Target, a gammaproteobacterial 5-carboxymethyl-2-hydroxymuconate isomerase: MPHFIIDCSKHLLALRAENEVLRKIHTVAVASGLFDEGDIKVRLRPQAGGLVGGRQSSFIHVFAHIMQGRSMGQRRRLSTAVVAALAALFPDLPRIAMNITEFERATYVNRSMIGFESWPSSIGGTHDTE

Starting design, a 90-residue minibinder: MNEYEELIRQAQRLKRLSLDELKRRIDAFLERVERVFERFGRRYGGRSFTRFMRDFLDDFRRLVRAGDGDYPDYFDVLLIVLETVLEADR

Backbone model:
């Protein structure tokens, strides 16, 4: 269920292939130990243009959305690791940032949580893990 | 073995040390890491990278000196960066 959404100035992808960026963020998320690998979703949104302070400029911003329950320290270390890895991939780019927002557990639902295997019956259901 | 690979292996070994042993060795190790990151930054024009990593290494040093239980996570971040730099500087 964690989502890493990478807003990226499109021309930076001439320096690093999209899959290289996606794979690196996935690797960092796995290494954090905060998630099951199969739940991690990473996507890239290339931007044709962007302004910083009213001027055309390049930047990367990662919007991460994760389930509530991680500590402030765990979240800070995750964003630090992602920004550091991106800084190594794009060492000439000063504008790299990330923020983390949390899903409320009570309002988060995915298909497996309502899975047809677990509908009311005498047959046992499939258990899902976070 | 190149210098990034040496630093990666040393970081893995240092992460397994007791805190008391780590405190005795961490400064020399991080000074070497800082020099390597500065060379990488100069080669690829990465003043942003160099400043960011200097701040990160300063925080790392402070966590180890304080005995803060979060310092193993800083090793994990450092390993990610070293592996990324190794791949990029091939």
């Amino acid at each position: 269920m964690p989502h890493f959404i990478i807003d990226c100035s499109k021309h930076l992808l001439a320096l690093r292939a999209e899959n290289e960026v996606l794979r690196k963020i996935h690797t960092v998320a796995v290494a954090s130990g905060l998630f099951d690998e199969g739940d991690i979703k990473v996507r890239l949104r290339p931007q044709a243009g962007g302004l910083v302070g009213g001027r055309q400029s390049s930047f990367i911003h990662v919007f991460a959305h994760i389930m509530q329950g991680r500590s402030m320290g765990q979240r800070r270390r995750l964003s630090t690791a992602v920004v550091a890895a991106l800084a190594a991939l794009f060492p000439d780019l000063p504008r790299i940032a990330m923020n983390i927002t949390e899903f409320e557990r009570a309002t988060y639902v995915n298909r497996s949580m309502i899975g047809f295997e677990s509908w009311p019956s005498s047959i046992g259901g499939t258990h899902d893990t976070e | 073995m190149n210098e990034y690979e040496e630093l990666i292996r040393q970081a893995q070994r240092l992460k397994r040390l007791s805190l008391d042993e780590l405190k005795r060795r961490i400064d020399a190790f991080l000074e070497r890491v800082e020099r390597v990151f500065e060379r990488f930054g100069r080669r690829y024009g990465g003043r942003s990278f160099t400043r960011f990593m200097r701040d990160f290494l300063d925080d790392f040093r402070r966590l180890v000196r304080a005995g803060d239980g979060d310092y193993p996570d800083y090793f994990d971040v450092l390993l990610i960066v070293l592996e990324t730099v190794l791949e990029a500087d091939r």

The site is a largely nonpolar helical surface formed by target Val28, Thr80, Ala81, Val83, Ala84, Ala87, Ala88 and Leu89. Target Lys24 and Arg77 add positive charge, and an adjoining loop carries Pro91 and Pro94. The binder meets this surface with helices 2, 3 and 4.

All structures and binding effects described here are computed predictions, not measurements. Each variant is compared with the parent sequence, the best design up to that point.

## Position 88

Q: What happens when binder Ala88, in helix 4, changes to Val?

A: The modelled interface improves greatly. Alanine only grazes target Arg16, whereas valine packs against both Arg16 and Leu89, probably filling space that a methyl group leaves open. Binder Ser48 also gains a hydrogen bond to the backbone of target Pro91. This variant becomes the parent sequence.

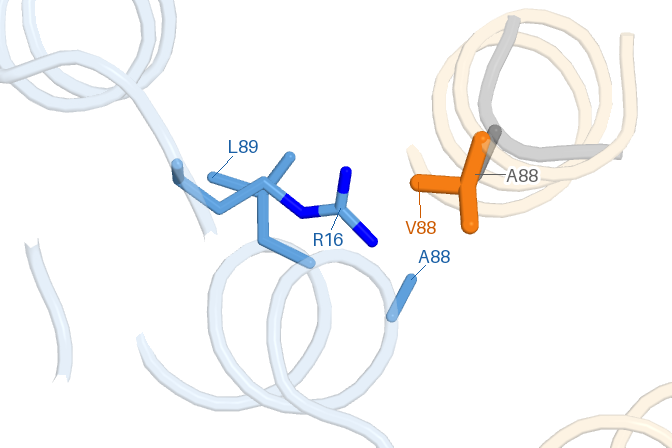
Ala88 to Val beside target Arg16, Ala88 and Leu89, with the old side chain gray, the new one orange and target residues blue. The close-ups each come from a single predicted structure, whose polar contacts are dashed; the description keeps to bonds found in a majority of the models.

## Position 80

Q: How does Ile80 to Val, in helix 4, fare?

A: It underperforms in silico and is dropped. Isoleucine rests against target Val28, while the shorter valine only brushes Lys24, Val28, Ala31 and Ala85. In this setting, it seems to lose a nonpolar contact without finding a replacement.

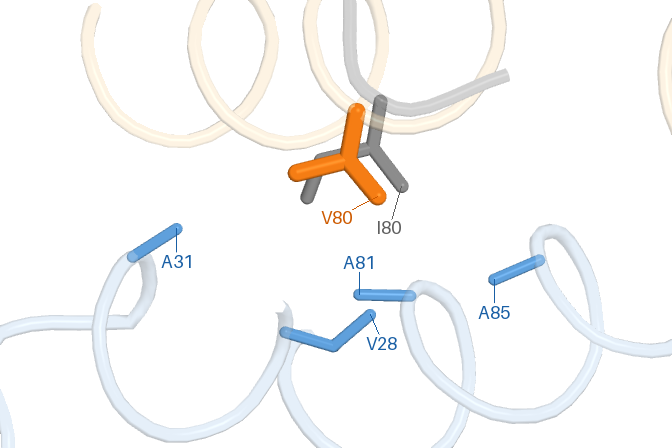
Ile80 to Val, with target Val28, Ala31, Ala81 and Ala85.

## Position 88 again

Q: What does Val88 to Gly do?

A: It is predicted to be strongly deleterious, so valine stays. Packing against target Leu89 disappears, and only a faint touch on Arg16 remains. Together with the alanine result, this suggests that the position needs nonpolar bulk. Glycine may also loosen the helix.

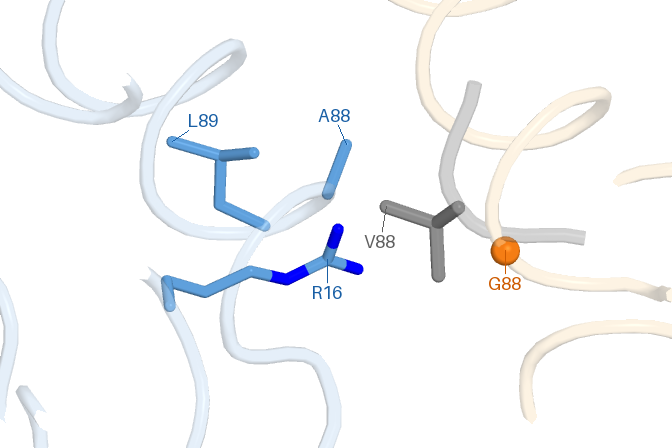
Val88 to Gly, with target Arg16, Ala88 and Leu89.

## Position 87

Q: What follows from Glu87 to Arg in helix 4?

A: The modelled interface deteriorates sharply, and the mutation is discarded. Glutamate forms a salt bridge with target Lys24, despite lying near the like-charged Glu20. The arginine variant cannot be placed reliably on the target, plausibly because an attraction to Lys24 becomes a repulsion.

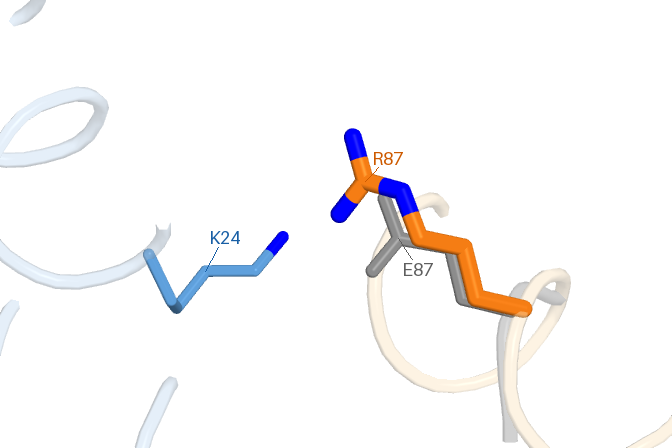
Glu87 to Arg near target Lys24, with the variant laid onto the earlier design's pose.

## Positions 40, 45, 49 and 85

Q: How do Phe40 to Tyr, Gly45 to Asn, Phe49 to Met and Val85 to Pro fare together?

A: The variant underperforms badly in silico and is set aside. In the parent sequence, Phe40 lies against target Pro91, and Phe49 covers Ala87, Ala88 and Pro91. Gly45 skims the target loop, and Val85 skims target Ala88. The variant sits differently, with none of the new residues in lasting contact. Proline may distort helix 4, and methionine lacks a flat ring, but no single mutation can be blamed.

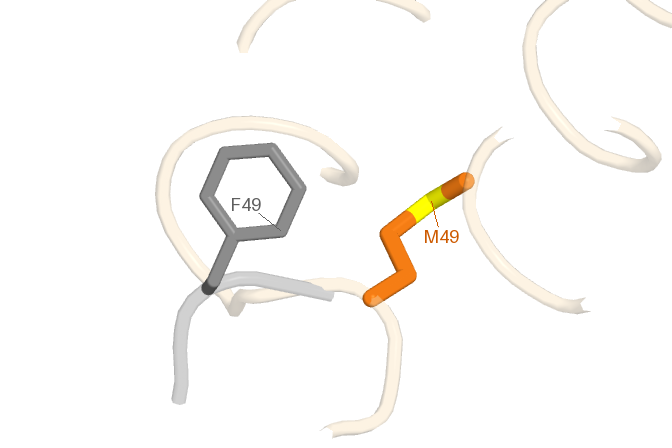
Phe49 to Met, with the old binder laid onto the new pose and no target residue close enough to draw.

## Position 81

Q: What is the effect of Val81 to Leu in helix 4?

A: A large deleterious effect is predicted, and the parent sequence stands. Valine packs against target Ala84, but with leucine no dependable pose emerges. The helices may approach too closely here to admit a longer side chain.

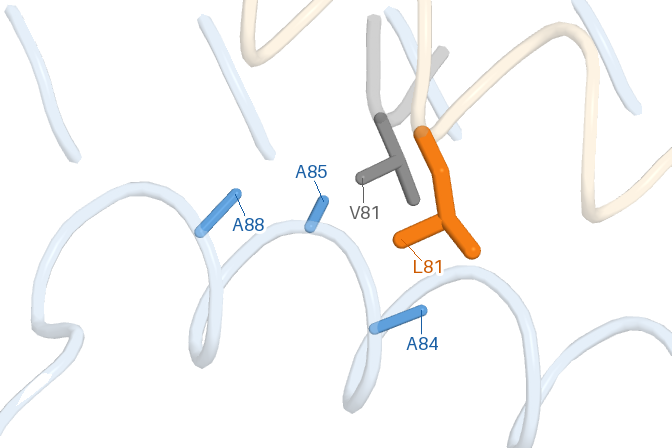
Val81 to Leu, with target Ala84, Ala85 and Ala88.

## Positions 47 and 70

Q: What about Arg47 to Gly in helix 3, with Asp70 to Glu in helix 4?

A: The pair outperforms the parent sequence in silico, and both are carried forward. Position 47 only grazes target Pro91 with either residue. Asp70 forms a salt bridge with target Arg77, whereas Glu70 hardly reaches it in this model. The contacts do not explain the gain, and neither mutation is tested alone.

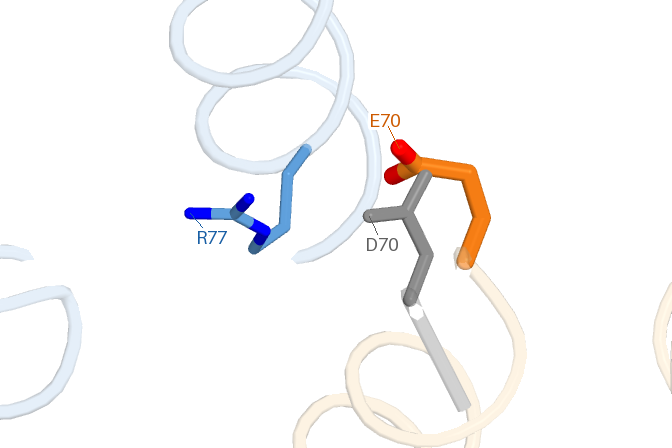
Asp70 to Glu, with target Arg77.

## Position 25

Q: How does the design respond to Arg25 to Glu in helix 2?

A: The mutation is predicted to be neutral and is not kept. Neither residue makes a persistent contact with the target, which probably explains why reversing this charge matters so little.

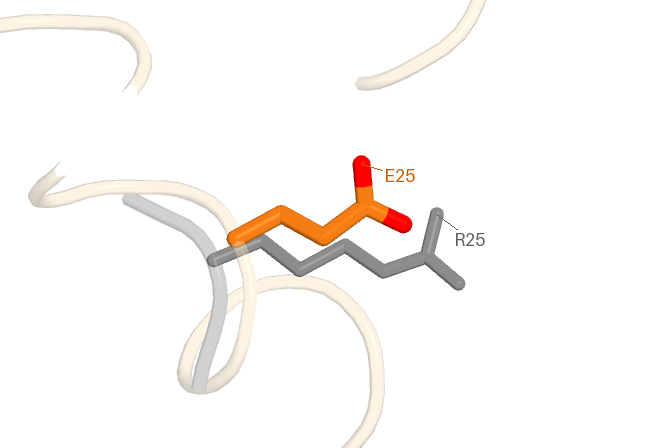
Arg25 to Glu, with no target residue close enough to draw.

## Position 81 again

Q: What does Val81 to Ala do?

A: The modelled interface is essentially unchanged, so the parent sequence stays. Valine's packing on target Ala84 gives way to light touches on Ala84 and Ala88. Elsewhere, binder Glu70 gains a salt bridge with target Arg77, while binder Ser48 loses its hydrogen bond to target Pro91. Position 81 appears to tolerate shrinking much better than growing.

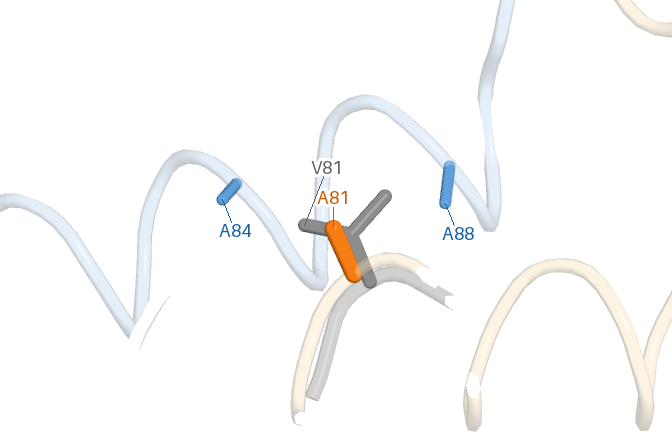
Val81 to Ala, with target Ala84 and Ala88.

## Positions 45, 71, 80 and 81

Q: What comes of combining Gly45 to Lys, Tyr71 to Ser, Ile80 to Val and Val81 to Ala?

A: The combination is predicted to be beneficial and becomes the parent sequence. Loop residue 45 still skims target Pro91 and Asp92, and position 71 has no stable target contact before or after. Val80 packs against target Ala81 and Ala85, where isoleucine packed against Val28, and binder Ala81 only brushes target Ala84. Binder Thr84 gains packing on target Ala85, while Ser48 loses its hydrogen bond.

Individually, Ile80 to Val was unfavorable and Val81 to Ala neutral. Together they may let helix 4 settle against the target's alanines, although the other mutations could also contribute.

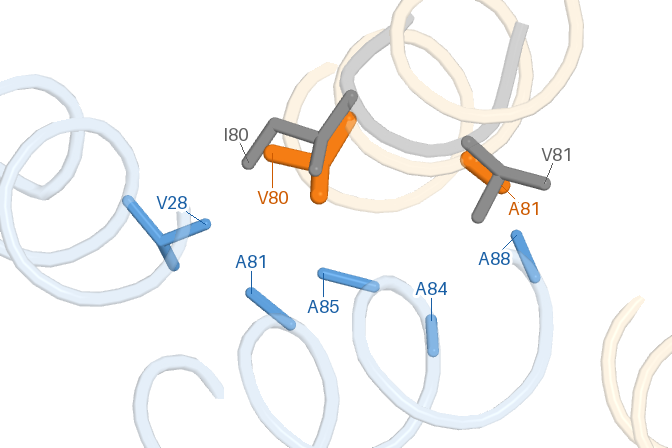
Ile80 to Val and Val81 to Ala, with target Val28, Ala81, Ala84, Ala85 and Ala88.

## Position 77

Q: How does binder Val77 to Ile, in helix 4, compare?

A: It performs about equally in silico and is not adopted. Both residues pack against target Thr80 and Ala81, and isoleucine also reaches Arg77. There seems to be room for the extra carbon, but little reward for it.

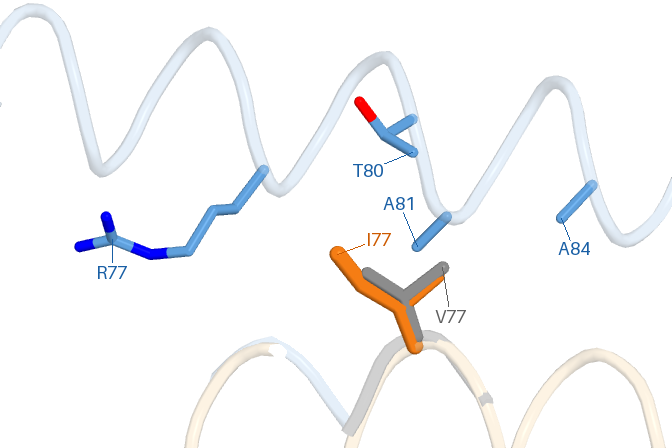
Val77 to Ile, with target Arg77, Thr80, Ala81 and Ala84.

## Position 44

Q: What happens with Tyr44 to Arg in helix 2?

A: The predicted effect is neutral, and tyrosine stays. Arginine lies against target Pro91 as tyrosine does, and binder Phe40 gains packing on target Ala88. The contact at position 44 apparently does not need an aromatic ring.

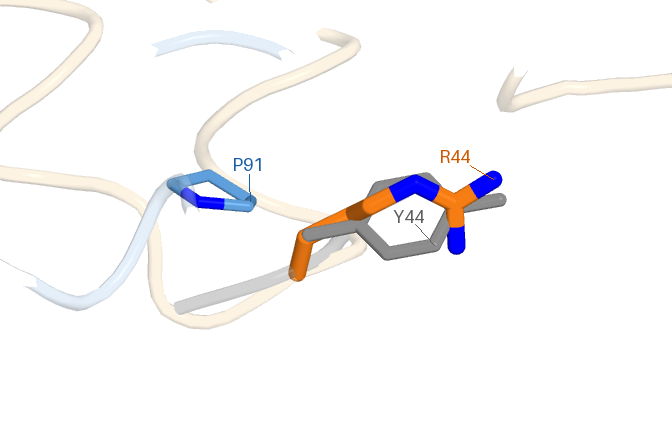
Tyr44 to Arg, with target Pro91.

## Position 48

Q: What is the result of Ser48 to Asp in helix 3?

A: The modelled interface deteriorates, so serine is retained. Serine packs against target Pro94, and aspartate against both Leu93 and Pro94. The added contact may come at the cost of pressing a charge against nonpolar residues, near the target's acidic Asp92.

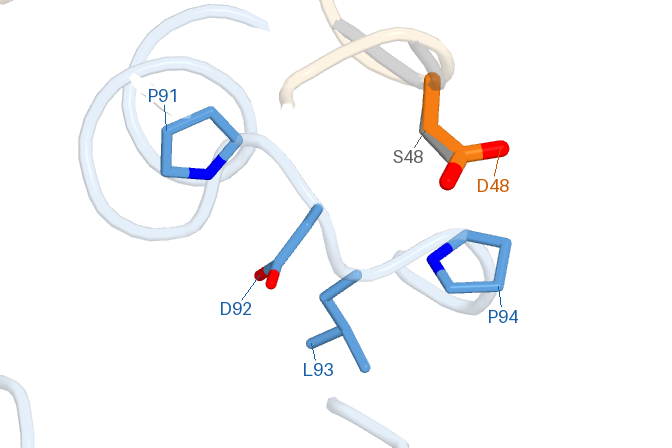
Ser48 to Asp, with target Pro91, Asp92, Leu93 and Pro94.

## Positions 40 and 52

Q: How does Phe40 to Tyr in helix 2 fare alongside Phe52 to Tyr in helix 3?

A: The pair underperforms in silico and is dropped. Tyr40 keeps the packing on target Pro91 and adds a hydrogen bond to the backbone of target Ala88. Tyr52 covers target Val83 and Ala84, as phenylalanine does. Binder Val88, however, loses its packing on target Leu89. The hydroxyls may suit this nonpolar surface poorly or shift the binder, but their effects cannot be separated.

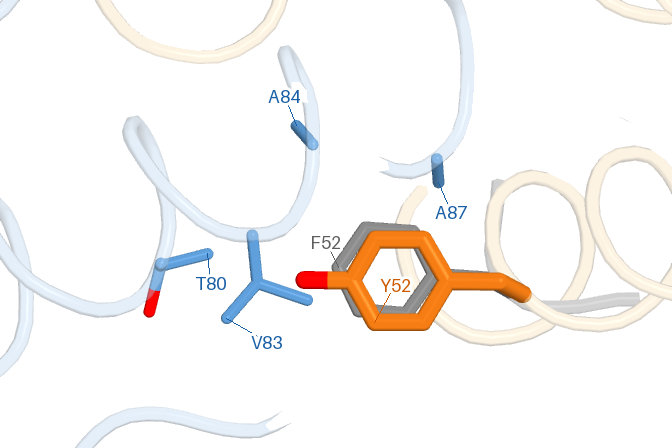
Phe52 to Tyr, with target Thr80, Val83, Ala84 and Ala87.

## Position 75

Q: What does Phe75 to Leu, in helix 4, do?

A: The modelled interface improves, and leucine joins the parent sequence. Neither residue holds a contact with the target, yet binder Phe40 gains packing on target Ala88, and binder Val77 on target Arg77. The effect is presumably indirect, perhaps through the way the binder's own helices fit together.

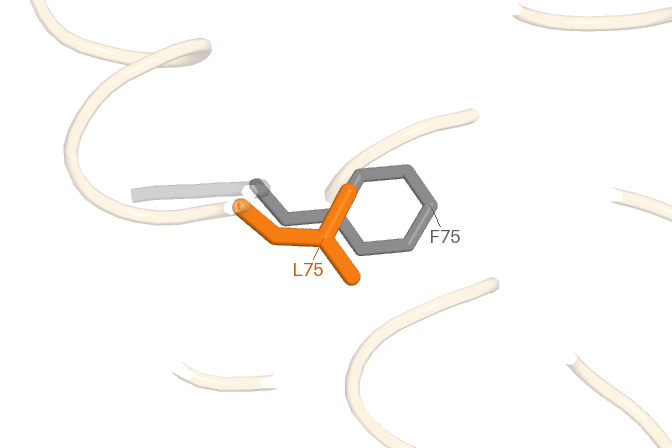
Phe75 to Leu, with no target residue close enough to draw.

## Position 44 again

Q: And Tyr44 to Asn?

A: It makes no appreciable difference in silico, and the parent sequence stands. Asparagine packs against target Pro91, like tyrosine and arginine, suggesting that this position accepts varied sizes and polarities.

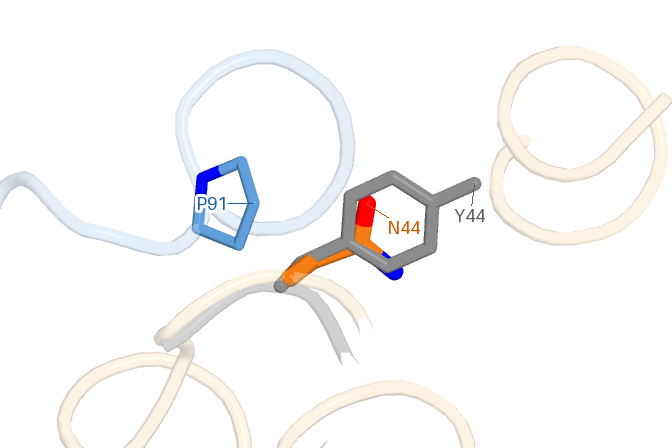
Tyr44 to Asn, with target Pro91.

## Position 46

Q: What follows from Gly46 to Met, in the loop between helices 2 and 3?

A: The mutation is predicted to be severely deleterious and is not kept. Glycine lightly touches target Pro91 and Asp92, while the methionine variant has no trustworthy pose. A long side chain may crowd the target loop, or the binder's turn may need glycine's backbone freedom.

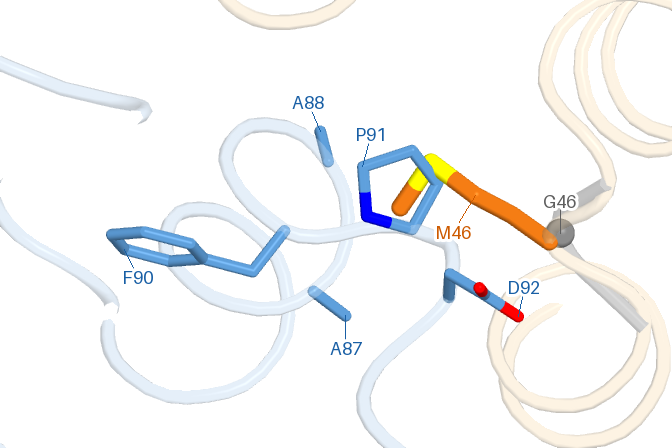
Gly46 to Met near target Ala87, Ala88, Phe90, Pro91 and Asp92, with the variant laid onto the earlier design's pose.

## The final design

The best design is the variant that introduces Phe75 to Leu. It also carries Gly45 to Lys, Arg47 to Gly, Asp70 to Glu, Tyr71 to Ser, Ile80 to Val, Val81 to Ala and Ala88 to Val. It far outperforms the starting design in silico, with a confidently predicted interface.

Final sequence: MNEYEELIRQAQRLKRLSLDELKRRIDAFLERVERVFERFGRRYKGGSFTRFMRDFLDDFRRLVRAGDGESPDYLDVLLVALETVLEVDR

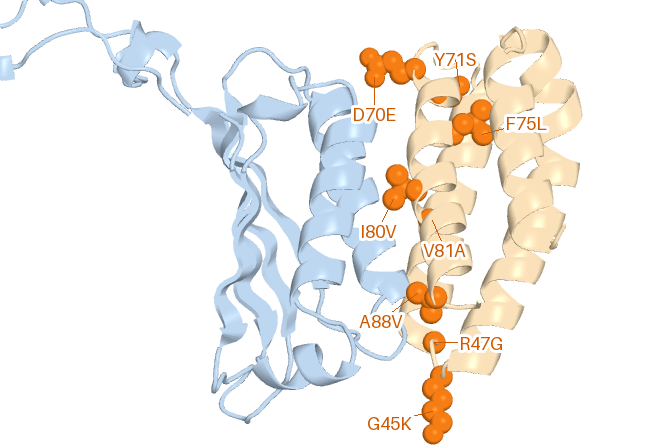
The final complex, with the target pale blue, the binder pale orange and side chains that differ from the start as orange spheres.

## What this target wants

The predictions favor a nonpolar center with acidic flanks. Binder Phe40, Phe49, Phe52 and Phe56 cover the target from Thr80 to Pro91. Along helix 4, valine or isoleucine suits position 77, Val80 works in the combination that includes Ala81, and Val88 packs against target Arg16 and Leu89. Binder Glu70 and Asp73 form salt bridges with target Arg77, against which binder Tyr74 also packs. Target Lys24 takes a salt bridge from binder Glu87 and a hydrogen bond from binder Thr84.

Near the target's proline loop, the predictions favor Gly46 and Ser48 in the binder, while position 44 is permissive. Away from the interface, they prefer leucine to phenylalanine at 75. They disfavor shrinking Val88, reversing the charge of Glu87, placing leucine at 81, methionine at 46 or aspartate at 48, and changing Phe40 and Phe52 to tyrosine together.